Single mutations in a nanobody modelled against a Bacillota SGNH hydrolase-type esterase domain-containing protein

A surface built from loops and helices, with hydrophobic side chains lying among charged groups and exposed backbone, poses a double problem: a binder has to cover the nonpolar parts while replacing the hydrogen bonds that the polar parts would otherwise make with water. The site examined here, on an SGNH hydrolase-type esterase domain-containing protein from Bacillota, was of this kind. The binder was a nanobody (VHH) of 123 residues. All structures and binding effects were computed, and experiments would be needed to confirm them.

Target sequence: MIRGGKSMLKGNGKEYGFVHIKPLENSPLAGQDICILGSSVVYGEASGQEAVGEYLAARLSAKLTKEAVSGTTLVDDGSDSYIQRMQHKIDSRKHFSLFICQLSTNDATAGKPLGEISEGRELKDFDTSTVTGAVEYIICYAKQTWGCPVVFFTESRYDSAQYDAMVGRLRELRDKWDIGILDLWDNADFNNITDGERRLYMADDVHPTKAGYRDWWGPEIEKQLLAFI

Starting nanobody sequence: EVQLVESGGGLVKPGGSLRLSCAASGRLSSSFNLAWFRQAPGKEREFVSAINGKGSTNYADSVKGRFTISRDNAKNSLYLQMNSLRAEDTAVYYCAATRIVLKEYYPSQFRYWGQGTLVTVSS

This is the structural model for those sequences.
């Protein structure tokens, strides 16, 4: 009697592995270093650690630096926040052609305050105890440190008014910071999948399986990323 | 969503000058890195010059000192001033744009391209 947890999910079967992803011909990111920062969705907690970053690296022939710890928040409320890890775990001297950040669901689940958009553009101006202040801090720090474009990606749709508000705020920040948004949340056609497809692609409301990353999230994120860069 | 159109190509004698222009539809924010590439008959498209949003420039060794790249973000335009032209400068010249930060400049790294403008340097 042998049962693996998430590895037993149909969407995590060998047929959905990333080993057979065919690289994009003439990828604009071929040979370039990209960085991805996130929590469980970037880590690949429900997919054997094959997630957004690994999909993009394989498809675009890029070199991946991945910083992901499950359960962590954008808000700087501990030693493992996105902000603490980007400052202490990602080499500030390394070159990145692109910085990718998950808009975390953990901030919504934990009820972190949304906060307000700062009038300033310096690190000291942002209230990192709020989602908005933390997002602005992350953008500003990444631009100052690596001098590269910053993109965020959002979740596929599920029932969360708090996450919905966070996505809305992220769109407002695009006007201030000229960031990219790889938006799955407010994409009606993308989210219009059957119940059978949802059971294949998602381990729960938040965490994709390998199939969900490779066959659903990945292609859409890639399309929007390539349109941005 | 960004469309680029080159102009200013033509026939010129060796030693002459031309100024190429590239007009963009859509907004060219300072986040875009802009470049000129060229392609001679039977050859690969090659890098000529680049300029980032802060005005920092790079040039291929073959054009340094003869070509000057510039941009005017208010006019949504990129320029290439070409002086002391040689027969070897004969090519179709393309403007291109990308948001990614680059150490080396290859055509595959650029997503937005113009249709090109022909420059012929001939006696």
């Amino acid at each position: 009697m042998i049962r693996g947890g998430k590895s037993m999910l149909k969407g995590n079967g060998k047929e959905y592995g990333f080993v057979h992803i065919k690289p994009l011909e003439n990828s604009p990111l071929a040979g370039q270093d990209i960085c991805i920062l996130g929590s469980s969705v970037v880590y690949g907690e429900a997919s054997g650690q094959e997630a957004v970053g690994e999909y993009l690296a394989a498809r675009l022939s890029a070199k991946l630096t991945k910083e992901a710890v499950s359960g962590t928040t954008l808000v700087d409320d501990g030693s493992d926040s996105y902000i603490q890890r980007m400052q202490h775990k990602i080499d500030s001297r390394k070159h990145f052609s692109l910085f990718i950040c998950q808009l975390s669901t953990n901030d919504a689940t934990a009820g972190k305050p949304l906060g307000e958009i700062s009038e300033g553009r310096e690190l000291k101006d942002f209230d990192t105890s709020t989602v908005t202040g933390a997002v602005e801090y992350i953008i500003c720090y990444a631009k100052q440190t690596w001098g590269c474009p910053v993109v965020f990606f959002t979740e596929s749709r599920y029932d969360s008014a708090q996450y919905d508000a966070m996505v809305g705020r992220l769109r407002e920040l695009r006007d201030k910071w000229d960031i990219g948004i790889l938006d799955l949340w407010d994409n009606a056609d993308f989210n219009n999948i059957t119940d059978g497809e949802r059971r294949l692609y998602m381990a729960d409301d938040v965490h994709p399986t390998k199939a969900g990353y490779r066959d659903w999230w990945g292609p859409e994120i890639e399309k929007q990323l390539l349109a941005f860069i | 969503e960004v469309q680029l159109v080159e102009s200013g190509g033509g026939l010129v004698k060796p030693g002459g000058s031309l100024r190429l222009s590239c007009a963009a539809s859509g907004r060219l924010s300072s986040s875009f890195n802009l470049a000129w590439f060229r392609q001679a008959p039977g050859k690969e498209r090659e890098f000529v010059s680049a300029i980032n949003g802060k005005g920092s420039t790079n040039y291929a060794d073959s054009v340094k000192g003869r070509f000057t790249i510039s941009r005017d973000n208010a006019k949504n335009s990129l320029y290439l001033q070409m002086n002391s032209l040689r027969a070897e400068d004969t090519a179709v010249y393309y403007c291109a744009a990308t948001r990614i930060v680059l150490k080396e400049y290859y055509p595959s790294q650029f997503r937005y391209w113009g249709q090109g403008t022909l420059v012929t340097v001939s006696s």

Residues were numbered sequentially along each chain, without an antibody numbering scheme. Each trial made one mutation in the current lead, meaning the best design up to that point, and was judged against it. CDR1, CDR2 and CDR3 denote the nanobody's complementarity-determining loops.

Trial 1. Mutation of S to D at position 108, in CDR3, reduced predicted binding relative to the starting design. The serine had rested against target N26, and the aspartate did the same, so the contacts did not explain the loss. One possibility was that a carboxylate, which is costly to remove from water, gained nothing in return beside this neutral amide. S108 was retained.

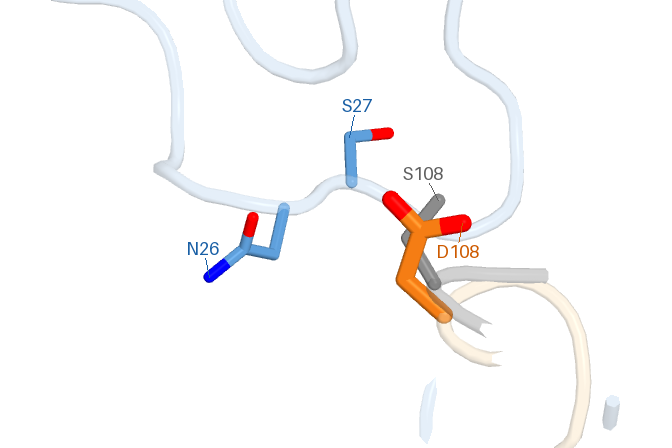
S to D at position 108 beside target N26 and S27, with the old side chain in gray, the new one in orange and the target residues in blue. These views use one predicted model apiece and draw its polar contacts as dashes; only those that persist from model to model count as bonds in the text.

Trial 2. The variant with I to K at position 100, in CDR3, was predicted to underperform the current lead by a wide margin. The isoleucine had nestled among target P28, L29 and I229, all nonpolar. With lysine, the nanobody could not be placed reliably on the target. The likely cause was the exchange of a branched hydrocarbon for a flexible, charged side chain at a hydrophobic patch. The mutation was discarded.

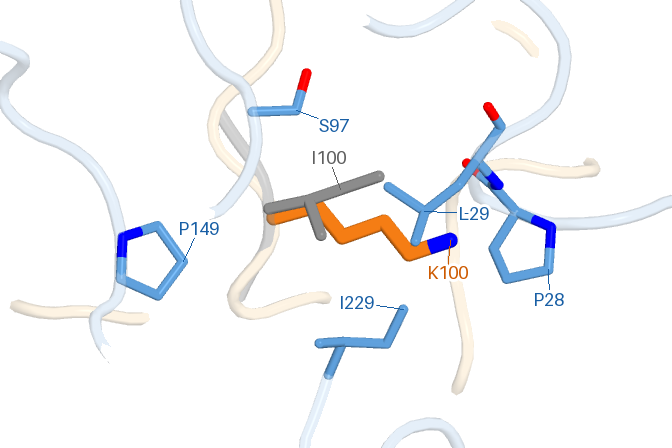
I to K at position 100, with the variant superimposed on the earlier design's pose, beside target P28, L29, S97, P149 and I229.

Trial 3. With R to L at position 99, in CDR3, the modelled interaction suffered severely. The arginine had formed a salt bridge with target D178, hydrogen-bonded to the backbone of F228 and lain against F228 and I229, while its own backbone bonded to that of I229. The leucine variant gave no dependable binding geometry. Leucine offers nonpolar surface but lacks the reach, charge and hydrogen-bond donors of the arginine side chain, which suggested that hydrophobic character alone was insufficient here. R99 was kept.

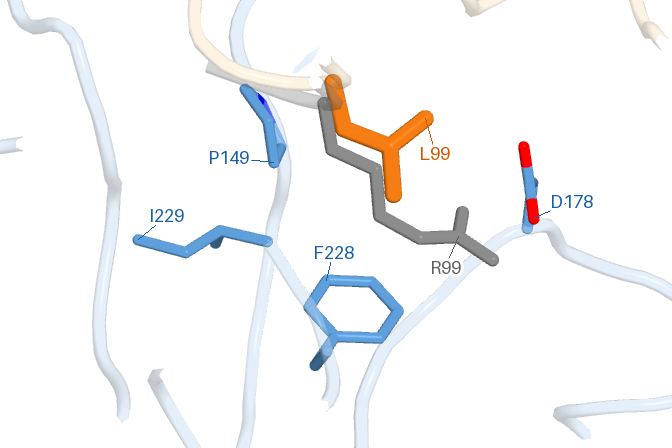
R to L at position 99, shown with target P149, D178, F228 and I229.

Trial 4. For N to D at position 33, in CDR1, the interface was predicted to bind worse. Neither residue made a persistent contact with the target. Elsewhere, binder T98 lost its hydrogen bond to the backbone of target I229, and the backbone of binder V101 gained one to target H95. The new charge may have disturbed CDR3 indirectly, although this exchange of bonds did not by itself explain the result. The current lead was unchanged.

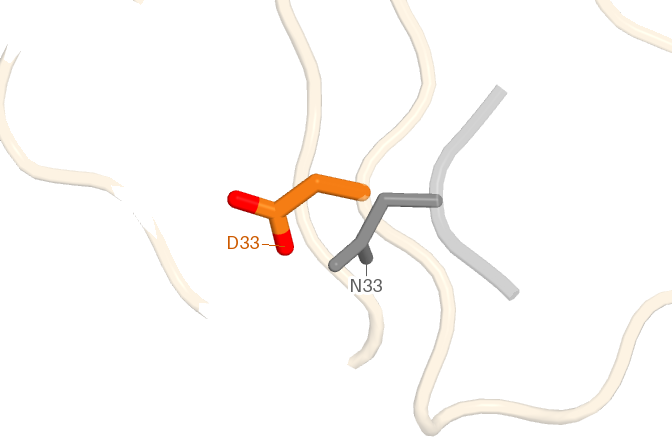
N to D at position 33, with no target residue near enough to be drawn.

Trial 5. Mutation of S to H at position 31, in CDR1, did essentially nothing to predicted binding. Histidine preserved the hydrogen bond that serine had made to target D178 and also leaned against that residue, but binder S29 lost its own hydrogen bond to D178. The gain and the loss around a single carboxylate plausibly cancelled. The mutation was not adopted.

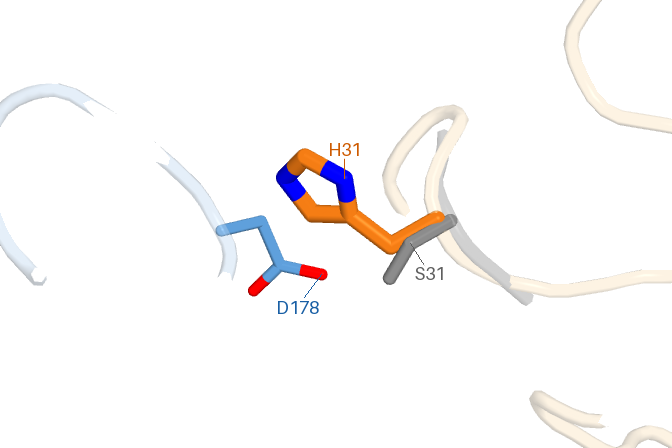
S to H at position 31, shown with target D178.

Trial 6. In computed binding, the variant with R to S at position 99 fell far short of the current lead. No reliable arrangement of the complex emerged. Serine can form hydrogen bonds, but it is uncharged and was presumably too short either to reach target D178 or to cover F228 and I229 as arginine had. Together with the leucine result, this suggested that the position depended on a combination of length and polar groups. Arginine again stayed.

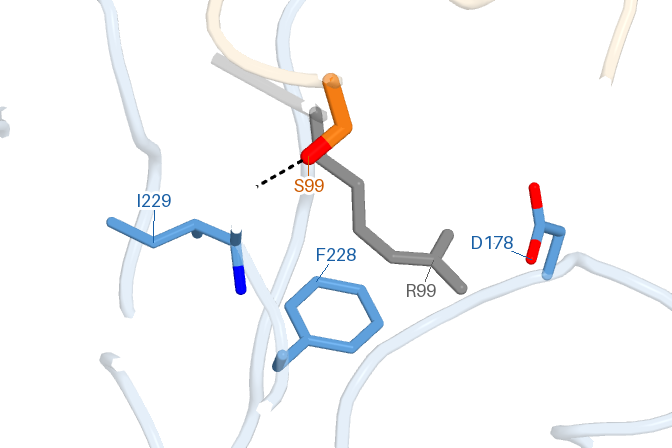
R to S at position 99, shown with target D178, F228 and I229.

Trial 7. With Q to N at position 109, in CDR3, the predicted interaction benefited greatly. The glutamine had only grazed target P28 and Q32, whereas the asparagine formed a hydrogen bond to the backbone of P28. Binder V101 also gained a bond between its main chain and that of target S97. The two side chains carry the same amide and differ by one methylene, so the gain was probably geometric: the shorter one may have presented its amide at a suitable distance from the P28 carbonyl and let the loop settle. This variant became the current lead.

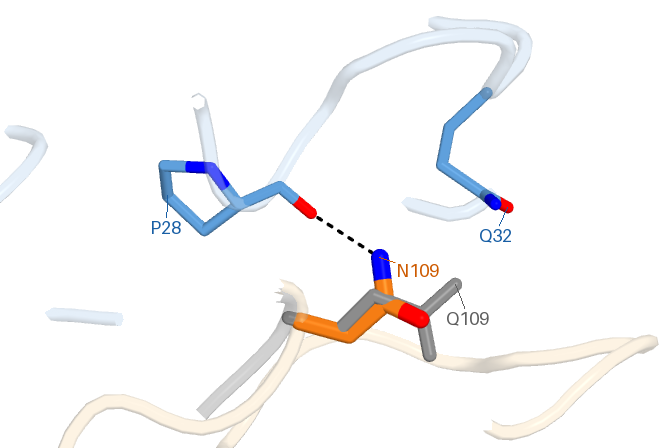
Q to N at position 109, shown with target P28 and Q32.

Trial 8. For K to R at position 54, in CDR2, the modelled interface bound about as well as before. Neither lysine nor arginine engaged the target in a sustained way. Little change was a reasonable result for a substitution that conserved the positive charge and had no contact to lose. K54 was left in place.

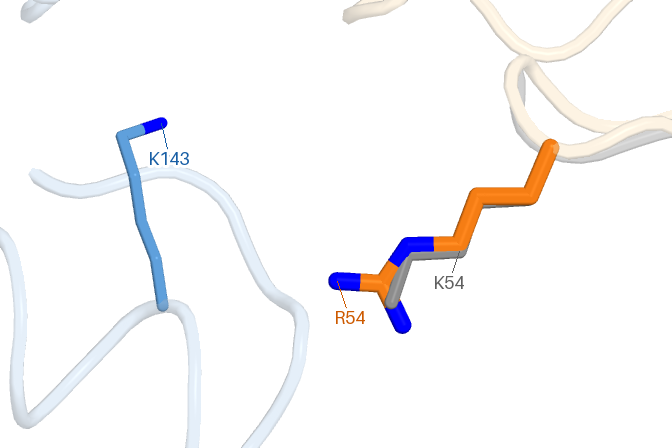
K to R at position 54, shown with target K143.

Trial 9. Mutation of V to A at position 101, in CDR3, improved predicted binding. The backbone at this position kept its hydrogen bonds to target H95 and S97, including the pairing of main chains with S97. The packing shifted, since valine had lain against target H95 and C148 and alanine lay against S97 and C148. A methyl group probably fitted more easily than a branched side chain where the two backbones approached closely. A101 was carried forward together with N109.

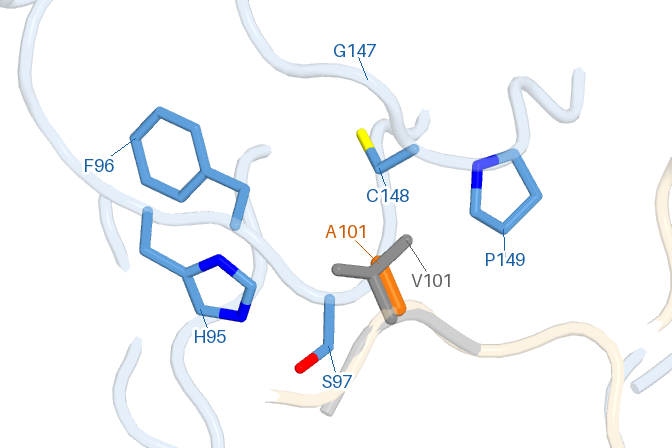
V to A at position 101, shown with target H95, F96, S97, G147, C148 and P149.

Trial 10. The variant with N to H at position 109 underperformed the current lead in predicted binding. Histidine formed a hydrogen bond to target Q32 in place of the asparagine's bond to the backbone of P28. A flexible side chain may have been a less useful partner than a well-fixed backbone carbonyl. This reading also fitted glutamine, which like histidine is larger than asparagine and had lacked the bond to P28. N109 was retained.

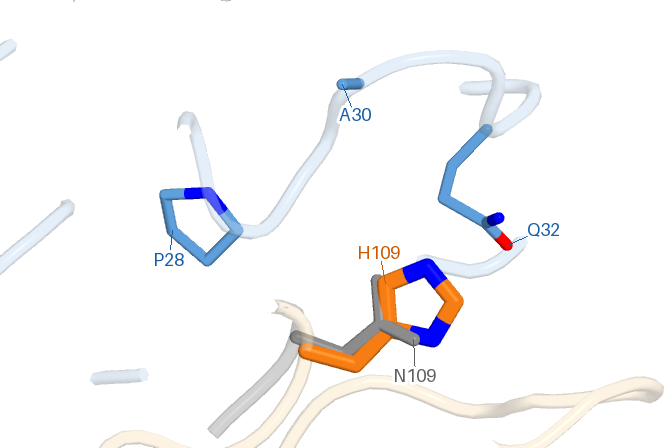
N to H at position 109, shown with target P28, A30 and Q32.

Trial 11. With I to S at position 100, the computed interaction suffered heavily. In the current lead the isoleucine was seated against target L29 and I229, whereas serine made only glancing contact with L29, S97 and P149. Binder R111 picked up contact with target I229, which did not compensate. As with lysine, a polar replacement appeared unable to supply the close hydrophobic fit of isoleucine. The mutation was rejected.

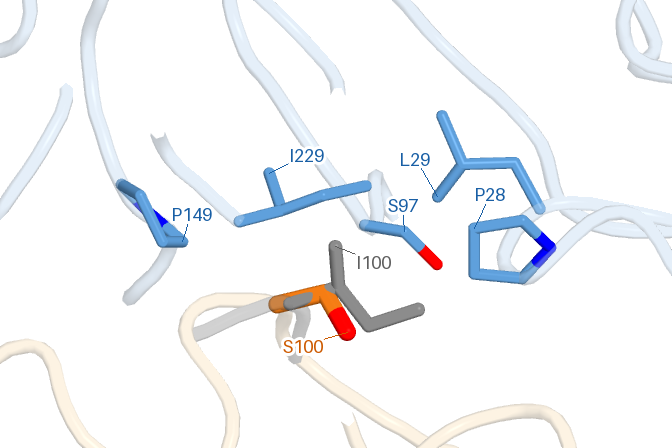
I to S at position 100, shown with target P28, L29, S97, P149 and I229.

Trial 12. For R to W at position 99, the nanobody was predicted to bind far worse. In the current lead the arginine no longer showed the salt bridge to target D178, but it still lay along F228 and I229 and hydrogen-bonded to their backbone. The tryptophan variant could not be positioned with any certainty. Bulk was evidently no substitute, and the salt bridge was unlikely to be the whole explanation for the value of arginine. Leucine, serine and tryptophan all lack its slender, flexible chain tipped with hydrogen-bond donors. R99 remained.

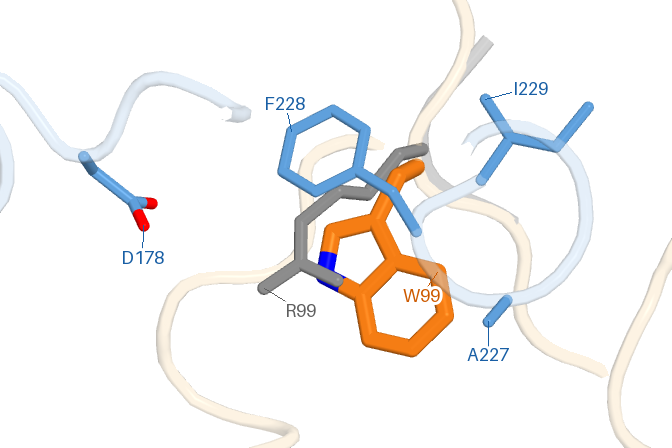
R to W at position 99, with the variant superimposed on the earlier design's pose, beside target D178, A227, F228 and I229.

Trial 13. Mutation of A to E at position 101 weakened predicted binding. Glutamate kept the backbone hydrogen bonds to target H95 and S97 and the contact with C148, but lost the packing against S97. Valine had lacked that same contact, which supported the inference that a small side chain suited this position. Placing a charge beside target C148 may have added a further cost. A101 was kept.

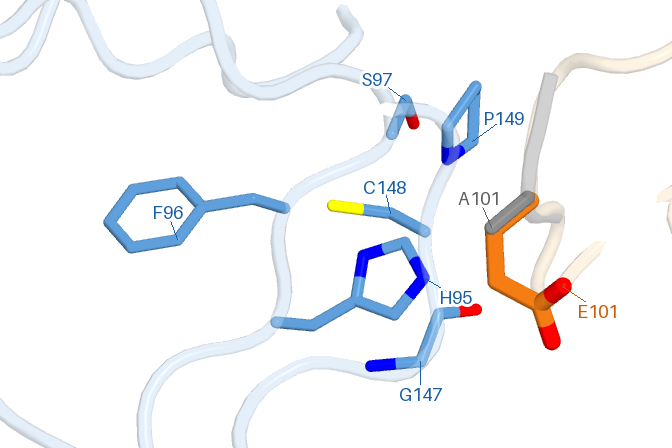
A to E at position 101, shown with target H95, F96, S97, G147, C148 and P149.

Trial 14. With T to V at position 98, in CDR3, the modelled interaction benefited. Threonine had hydrogen-bonded to the backbone of target I229, and valine, which has nearly the same shape with a methyl in place of the hydroxyl, made nonpolar contact with that residue instead. In addition, binder R111 came to rest against I229, and the backbone of binder S31 gained a hydrogen bond to target D178. Fuller enclosure of I229, together with the new CDR1 bond, seemed to outweigh the bond given up. V98 joined A101 and N109 in the current lead.

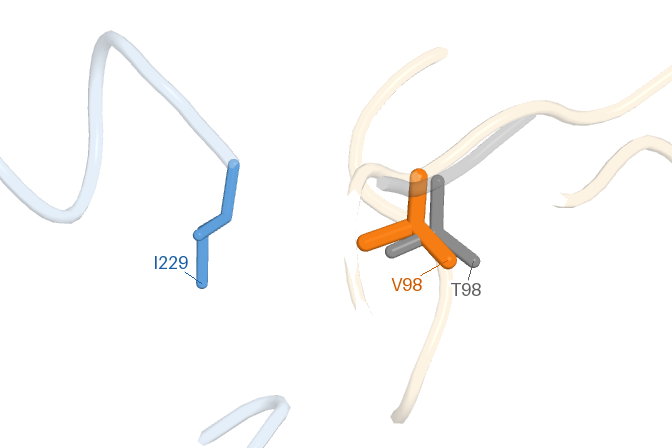
T to V at position 98, shown with target I229.

Trial 15. The variant with L to T at position 102, in CDR3, trailed the current lead by a large margin in predicted binding. Leucine had merely brushed target Q32 and H95. Threonine formed a hydrogen bond to Q32, while binder S31 lost its backbone bond to target D178. These modest changes did not readily account for so large an effect, and the leucine may have helped to maintain the shape of CDR3. L102 was retained.

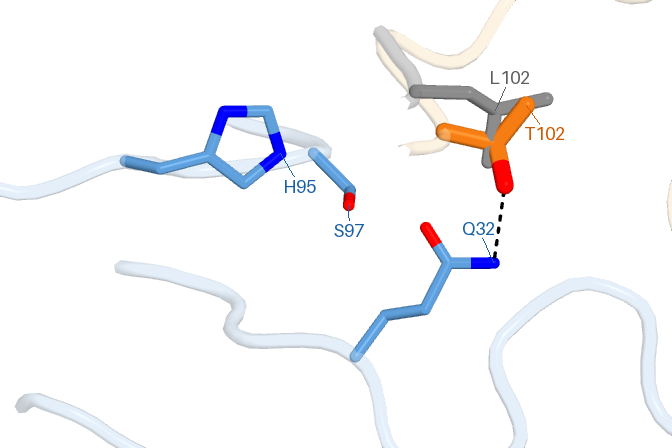
L to T at position 102, shown with target Q32, H95 and S97.

The best design overall was the one obtained in trial 14, which combined T to V at position 98, V to A at position 101 and Q to N at position 109. It was predicted to bind far better than the starting nanobody, and its interface was modelled with confidence.

Final nanobody sequence: EVQLVESGGGLVKPGGSLRLSCAASGRLSSSFNLAWFRQAPGKEREFVSAINGKGSTNYADSVKGRFTISRDNAKNSLYLQMNSLRAEDTAVYYCAAVRIALKEYYPSNFRYWGQGTLVTVSS

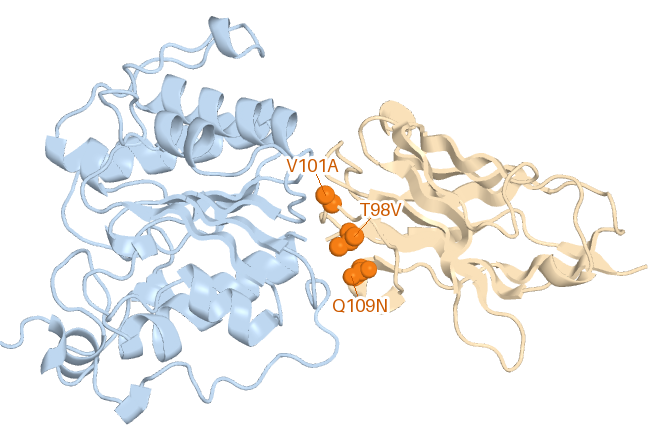
The whole final complex, with the target in pale blue, the binder in pale orange and the side chains that differ from the starting design as orange spheres.

Taken together, the predictions favored an interface carried by CDR3, joining hydrophobic cover of target P28, L29 and I229 to hydrogen bonds with the target backbone. They favored a compact nonpolar valine at binder position 98, the long, hydrogen-bonding arginine at 99 and a hydrophobic isoleucine at 100, all gathered around target I229. At 101 they favored a small side chain where the main chain paired with target S97, at 102 leucine over threonine, and at 109 a short amide able to bond to the backbone of target P28. In the final model, binder S29 and S31 also held target D178, binder K103 lay against target H95, and binder R111 and Y112 bonded to the backbone of target L226 and A227, respectively. Of these supporting positions only 31 was varied, and it tolerated histidine.

The predictions most strongly disfavored replacing R99, putting a charged or small polar residue at 100 and placing threonine at 102. They also went against the larger side chains tried at 101 and 109 and the acidic residues tried at 33, 101 and 108. A new hydrogen bond was no assurance of a gain, since both variants that acquired one to target Q32 were predicted to bind worse. What the predictions favored was small adjustment of side-chain length and polarity around an intact R99 and I100.